Reading an antibody interface on a VapC family toxin

A phenylalanine sat on a helix in the middle of this site, with aromatic neighbours to one side and charged residues to the other. The target was a VapC family toxin from a type II toxin-antitoxin system, and the binder was an antibody Fv. All structures and outcomes here came from a predictive model, and real binding may differ.

Target sequence: MTVLVDSWCWIEYFIDGKAAAAIEKYLNEGMVFISVINLAEVYKFAILNKSEADADKMVRWMLANSFVIPVDATIALNAAKFNAKQKLGLGDSLIYESAKAHKLKLVTGDPGFKGMRDVEYLGR

Starting binder: VH: EVQLVESGGGVVQPGRSLRLSCAASGFTFNKVRMHWVRQAPGRGLEWVAVIQAGPELDHYVDSVKGRFTISRDNSKNTLYLQMNSLRAEDTAVYFCASSSLSGSNPLQYWGQGTLVTVSS VL: DIQMTQSPSSLSASVGDRVTITCRASQSIDDRLNWYQQKPGKAPNLLIFAASNLHSGVPSRFSGSGSGTEFTLTISSLQPEDFAAYYCLQNDNYPRTFGQGTRLEIK

Predicted complex (target, then binder):
Amino acid sequence: MTVLVDSWCWIEYFIDGKAAAAIEKYLNEGMVFISVINLAEVYKFAILNKSEADADKMVRWMLANSFVIPVDATIALNAAKFNAKQKLGLGDSLIYESAKAHKLKLVTGDPGFKGMRDVEYLGR
Amino acid sequence: EVQLVESGGGVVQPGRSLRLSCAASGFTFNKVRMHWVRQAPGRGLEWVAVIQAGPELDHYVDSVKGRFTISRDNSKNTLYLQMNSLRAEDTAVYFCASSSLSGSNPLQYWGQGTLVTVSS
Amino acid sequence: DIQMTQSPSSLSASVGDRVTITCRASQSIDDRLNWYQQKPGKAPNLLIFAASNLHSGVPSRFSGSGSGTEFTLTISSLQPEDFAAYYCLQNDNYPRTFGQGTRLEIK
Repeated sequence: MTVLVDSWCWIEYFIDGKAAAAIEKYLNEGMVFISVINLAEVYKFAILNKSEADADKMVRWMLANSFVIPVDATIALNAAKFNAKQKLGLGDSLIYESAKAHKLKLVTGDPGFKGMRDVEYLGR
Repeated sequence: EVQLVESGGGVVQPGRSLRLSCAASGFTFNKVRMHWVRQAPGRGLEWVAVIQAGPELDHYVDSVKGRFTISRDNSKNTLYLQMNSLRAEDTAVYFCASSSLSGSNPLQYWGQGTLVTVSS
Repeated sequence: DIQMTQSPSSLSASVGDRVTITCRASQSIDDRLNWYQQKPGKAPNLLIFAASNLHSGVPSRFSGSGSGTEFTLTISSLQPEDFAAYYCLQNDNYPRTFGQGTRLEIK
């Protein structure tokens, strides 16, 4: 099972939220990908809500347990076009287009992605 | 058979420190969340702290933040609670407990508890 | 923090009685509520998880119900071994919080 796991999911995993079990299943049974945008978003969350020491632990663990997709020029330009047409912010558009470029299902609970093609929505 | 065995309790004066241990067996220790729960004599249960299985992130009840540190040594299948600046209200039986990594699973396995008494 | 209000705090009953204990959460916790039984000098034992699921080995006279903010533990026909303390625990958020407990005593 090959997926791109969004920042919402990582945060749920680290705070031991309702979706943590579903994310553990992907980590144990599949191949997990992230965007560099996901690293930035999780690190920022942890600095604001916990500590820099915890932020380092969280990101180090993500890097050890996932494959990182860089943002190349093709992904960047496709995300800019998508952002211009849609209500998603640029960061979310970069994540979505990264998943699309690598033919990955995007796993998220961010309401902005609900109902989008090739998205597994774990939110309410 | 799952076993959790606490040790390190005792009688100490306020302001002093103790370190509790919980030896675990019968399950894959590095795959479970580990918790401390305490119970003051004649009182109800109070959740104290957790350490997660993946990244070793921790959470605490407010009354112990900055004083207590939960930790684990996965190579020894052992959970720890370092208790500093002890107060009389920390007097309790301390239980270790585990919860599964799957779903919203409860505190399923418990140790027998170890008594900590903080008095002058 | 999520406050758990458990009632009653103590209860006297006879063998064979139907007993109901309630917990109320200060905010919705969906079904993320567990029930525990504790006998004197012993660790708690899990009875019910996810509001209504009976833990392995727990007698069928125990049942749980509720979701959101209101939860109930019912013992349909009280047995001598059921005289104990009972606690609810929410596991929706950290810190985890227990209800204050219900002491069930023989009348």

Numbering runs sequentially along each chain. At the start, heavy-chain Gln52, Pro55 and Leu57 surrounded that phenylalanine, the target's Phe14. Heavy-chain Arg33 and light-chain Tyr94 and Arg96 met the target's Asp16. Each round tested swaps on the baseline, the best design so far.

Round 1 combined heavy-chain Q52Y and L101Y, and ranked worse. Gln52 had hydrogen-bonded to the backbone of the target's Phe14, and Leu101 had rested against its Glu24. The variant could not be placed reliably, so its new contacts were unknown, though the bulky rings may have crowded the interface.

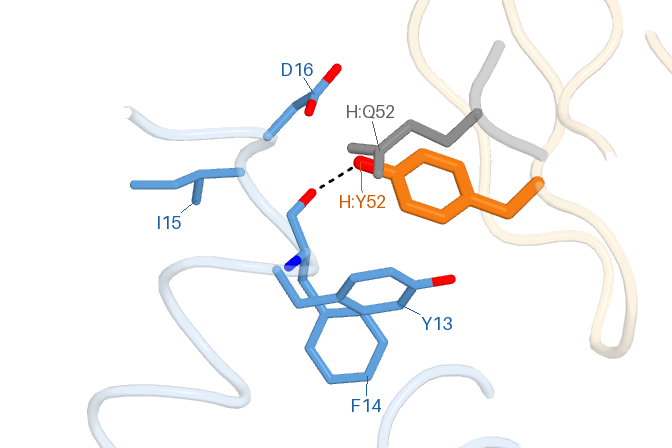
Heavy-chain Q52Y near the target's Phe14 and Asp16, with the old side chain gray, the new one orange and target residues blue. Throughout, dashed lines are the polar contacts of just the one model drawn; some don't hold up in repeat predictions, and the text doesn't count them.

Round 2 tried light-chain D30E and Y94R, which came out behind in the prediction. Asp30 had formed a salt bridge with the target's Arg124, while Tyr94 lay against its Asp16 and hydrogen-bonded to it. Both replacements carried suitable charges, yet no dependable pose emerged, suggesting that reach and shape also mattered.

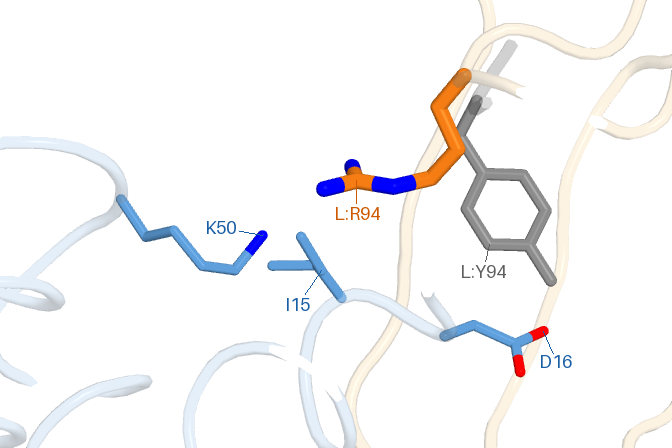
Light-chain Y94R, laid onto the earlier pose, near the target's Ile15 and Asp16.

Round 3 brought heavy-chain Q52L, L57Y and G103Q, together predicted to boost binding. Leu52 traded the backbone hydrogen bond for nonpolar contact with the target's Phe14. Tyr57 kept the target's Phe14 and Met58, but met Lys50 in place of Asp54 and Lys57. Gln103 found no lasting partner, where glycine had grazed the target's Ala21.

Elsewhere, heavy-chain Asp58 gained a salt bridge and a backbone hydrogen bond with the target's Lys50, heavy-chain Leu101 reached its Ala20, and light-chain Arg96 lost its salt bridge to Asp16. Better nonpolar cover of Phe14 was a plausible reason, though no swap was isolated. All three entered the baseline.

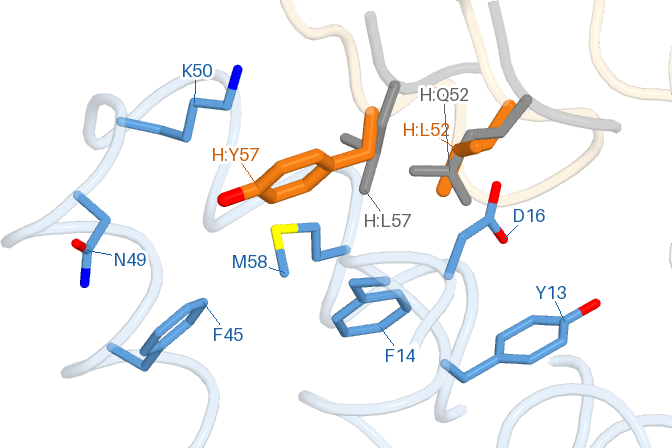
Heavy-chain L57Y and Q52L near the target's Phe14, Lys50 and Met58.

In round 4, heavy-chain L101R with light-chain Y94H was far less likely to bind, by the model. Leu101 had covered the target's Ala20, Ala21 and Glu24, and Tyr94 its Ile15 and Asp16. The new pose was uncertain. Arginine might pair with glutamate but would suit the alanines poorly, and histidine lacks tyrosine's reach.

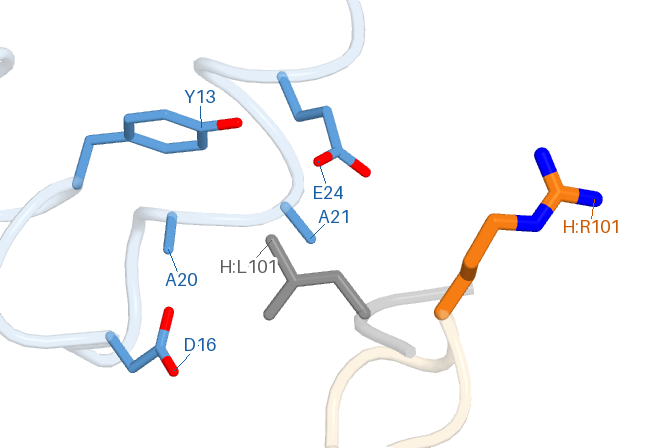
Heavy-chain L101R, laid onto the earlier pose, near the target's Ala20, Ala21 and Glu24.

Round 5 paired heavy-chain Y57T with L101D and ranked far worse. No trustworthy complex resulted. Threonine probably could not span the target's Phe14, Lys50 and Met58 as tyrosine had, and aspartate would bring negative charge near its Glu24.

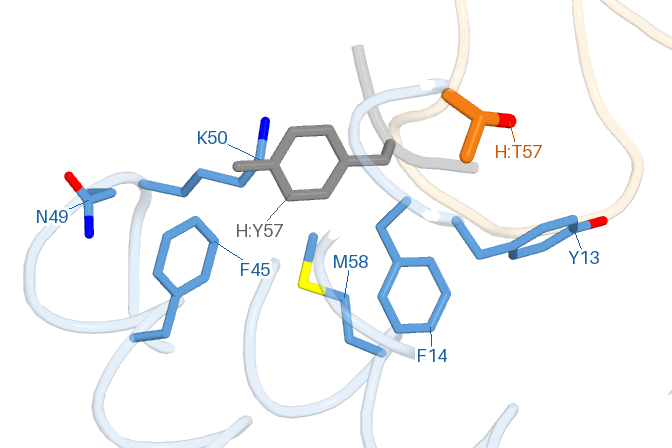
Heavy-chain Y57T near the target's Phe14, Lys50 and Met58.

Round 6 made heavy-chain P55V and Y57H plus light-chain R32Y, giving what was expected to be a much weaker binder. Pro55 had nestled against the target's Phe14 and Trp61, and Arg32 had touched its Lys18 despite their like charges. The model settled on no pose. Any relief of repulsion may have been outweighed by losing proline's rigidity or shrinking the ring at 57.

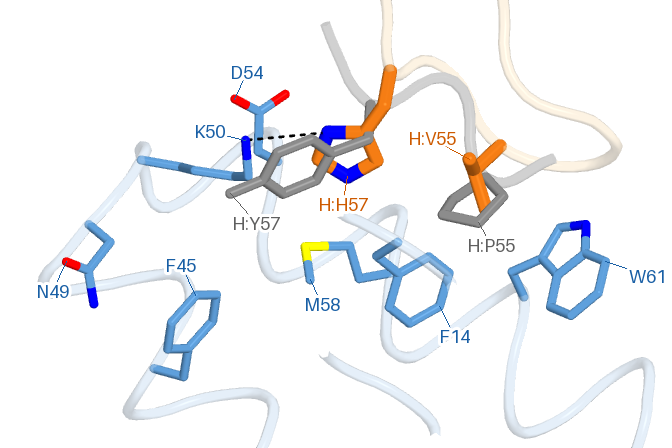
Heavy-chain Y57H and P55V near the target's Phe14, Met58 and Trp61.

Round 7, heavy-chain Y57W with light-chain R96N, came out far behind in the prediction. Arg96 had by then only brushed the target's Asp16, and the variant's contacts were unresolved. Tryptophan may have been too broad for tyrosine's place beside the target's Phe14, although losing a positive charge near Asp16 could also have hurt.

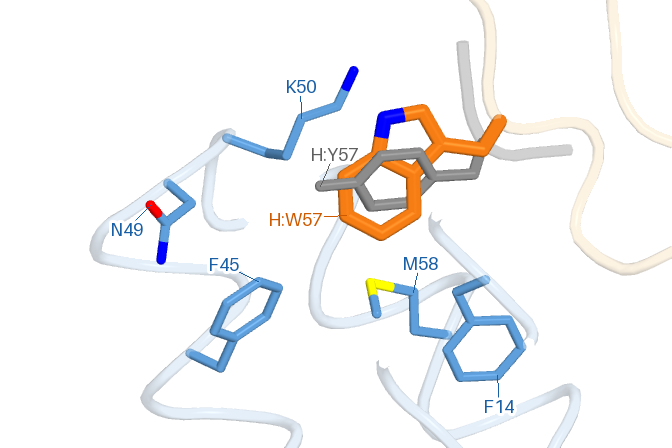
Heavy-chain Y57W near the target's Phe14, Lys50 and Met58.

Round 8 introduced heavy-chain R33Y, L52I and Y57S, predicted to diminish binding sharply. Arg33 had formed salt bridges with the target's Asp16 and Glu24, which neutral tyrosine cannot do. The other swaps reshaped or shrank the cover over its Phe14. Without a reliable structure, these effects could not be separated.

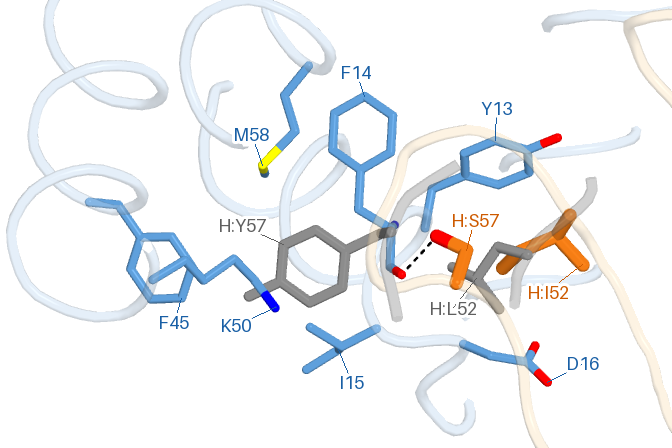
Heavy-chain Y57S and L52I near the target's Phe14 and Met58.

Round 9 tested heavy-chain Q108T and light-chain N93K, and the pair ranked better. Neither position held a steady target contact before or after. However, light-chain Arg32 gained a hydrogen bond to the backbone of the target's Lys18, and light-chain Asp92 regained a salt bridge to that lysine. Like-charge encounters also disappeared, between Arg32 and Lys18 and between heavy-chain Asp58 and the target's Asp54. The benefit was presumably indirect, and both swaps were kept.

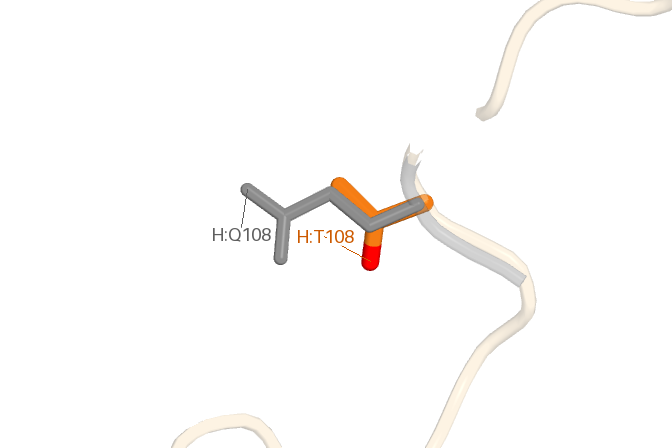
Heavy-chain Q108T, with no target residue close enough to be drawn.

Round 10 used heavy-chain A53G and light-chain D92Y, which came out ahead in the prediction. Position 53 stayed clear of the target. Tyr92 gave up the salt bridge to the target's Lys18 and only skimmed its Arg124, while light-chain Arg32 lost its contacts with Lys18. The contacts did not explain the gain. This design became the baseline.

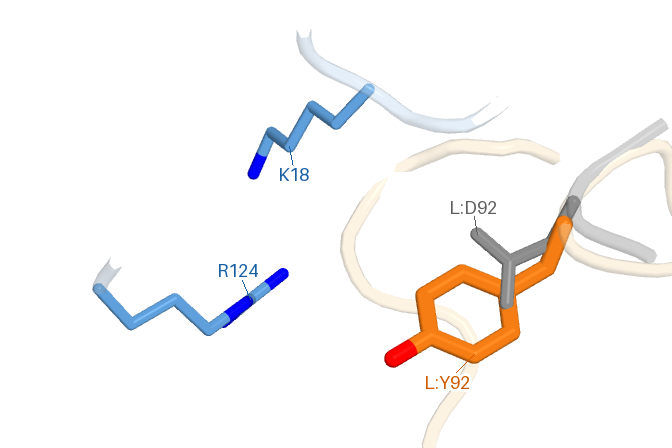
Light-chain D92Y near the target's Lys18 and Arg124.

With heavy-chain Y57G and light-chain D30P, round 11 was much less likely to bind, by the model. In the baseline, Tyr57 also touched the target's Phe45, and Asp30 paired with both its Lys18 and Arg124. The variant had no credible placement, perhaps because glycine offered no side chain and proline no charge.

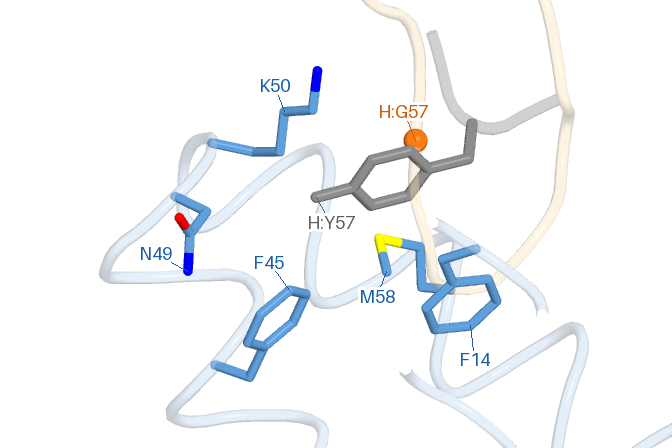
Heavy-chain Y57G, laid onto the earlier pose, near the target's Phe14, Phe45 and Met58.

Round 12 combined heavy-chain R33K and D58N with light-chain D30Q, and ranked far worse. Its pose remained doubtful. The neutral amides could not keep the salt bridges to the target's Lys50, Lys18 and Arg124. Lysine retained the charge at 33, but may have been less able than arginine's broad tip to bridge the target's Asp16 and Glu24.

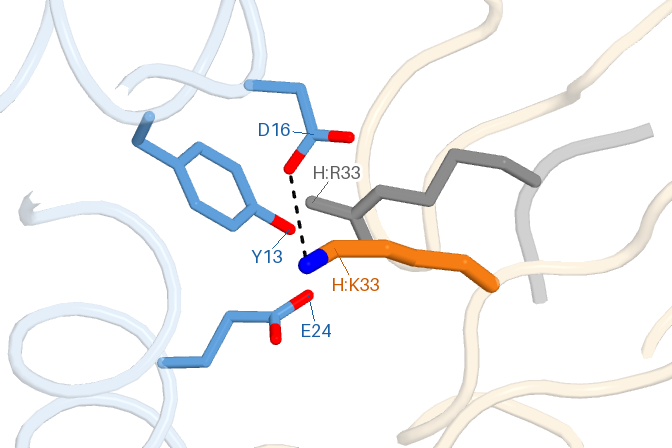
Heavy-chain R33K near the target's Asp16 and Glu24.

Round 13 tried heavy-chain L52A and light-chain Y94L, and a far weaker binder was expected. The model could not position it with confidence. Alanine would offer the target's Phe14 less surface than leucine had, and Leu94 had no hydroxyl for the hydrogen bond to its Asp16.

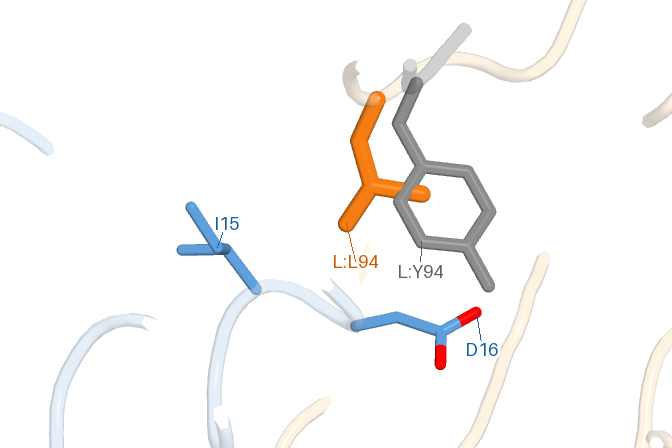
Light-chain Y94L near the target's Ile15 and Asp16.

In round 14, heavy-chain G54R and Y57R were predicted to diminish binding greatly. Gly54 had sat just within reach of the target's Trp61, and Tyr57 had lain against its Lys50 and nearby nonpolar residues. No convincing pose appeared. The arginines may have crowded the loop or been repelled by the target's lysines.

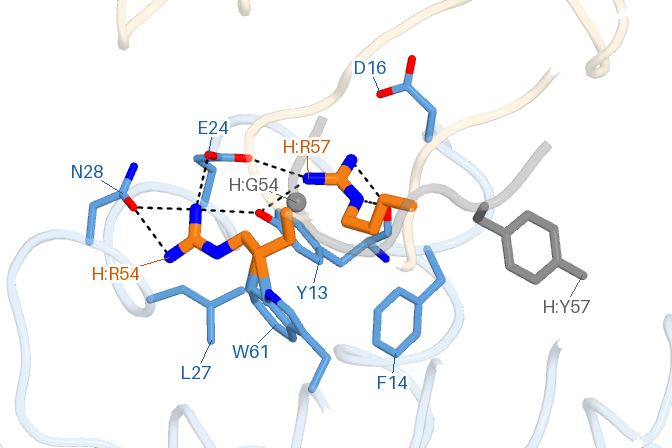
Heavy-chain Y57R and G54R with the target's Phe14, Glu24 and Trp61.

The best design came from round 10. It carried heavy-chain Q52L, A53G, L57Y, G103Q and Q108T, with light-chain D92Y and N93K. It ranked far better than the start, and its predicted interface was moderately confident.

Best binder: VH: EVQLVESGGGVVQPGRSLRLSCAASGFTFNKVRMHWVRQAPGRGLEWVAVILGGPEYDHYVDSVKGRFTISRDNSKNTLYLQMNSLRAEDTAVYFCASSSLSQSNPLTYWGQGTLVTVSS VL: DIQMTQSPSSLSASVGDRVTITCRASQSIDDRLNWYQQKPGKAPNLLIFAASNLHSGVPSRFSGSGSGTEFTLTISSLQPEDFAAYYCLQNYKYPRTFGQGTRLEIK

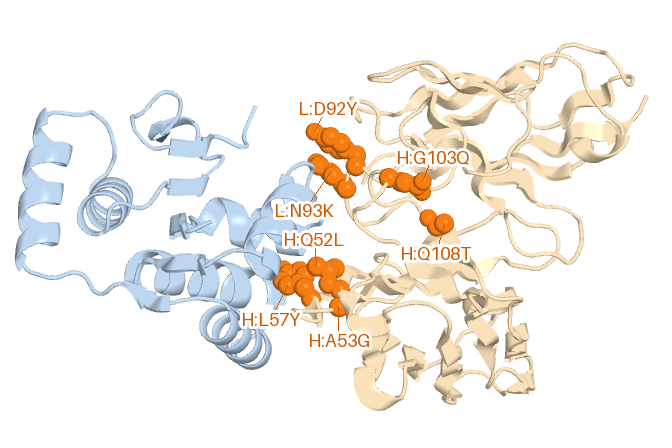
The whole final complex, with the target pale blue, the binder pale orange and side chains that differ from the start as orange spheres.

On this target, the predictions favored close-fitting cover of Phe14 and its neighbours by heavy-chain Leu52, Pro55 and Tyr57, with heavy-chain Leu101 over the target's Ala20 and Ala21. Around that core they favored matched charges: heavy-chain Arg33 for the target's Asp16 and Glu24, heavy-chain Glu56 and Asp58 for its Lys57 and Lys50, and light-chain Asp30 for its Lys18 and Arg124. Hydrogen bonds completed the modelled interface, from light-chain Tyr94 and heavy-chain Asn105 to the target's Asp16, and from heavy-chain His59 to its Phe14 backbone.

The predictions argued against replacing heavy-chain Tyr57 or light-chain Tyr94, putting charge or a ring at heavy-chain 101, or altering heavy-chain Arg33 or light-chain Asp30, even conservatively. Because swaps always came in groups, each of these preferences remains an inference.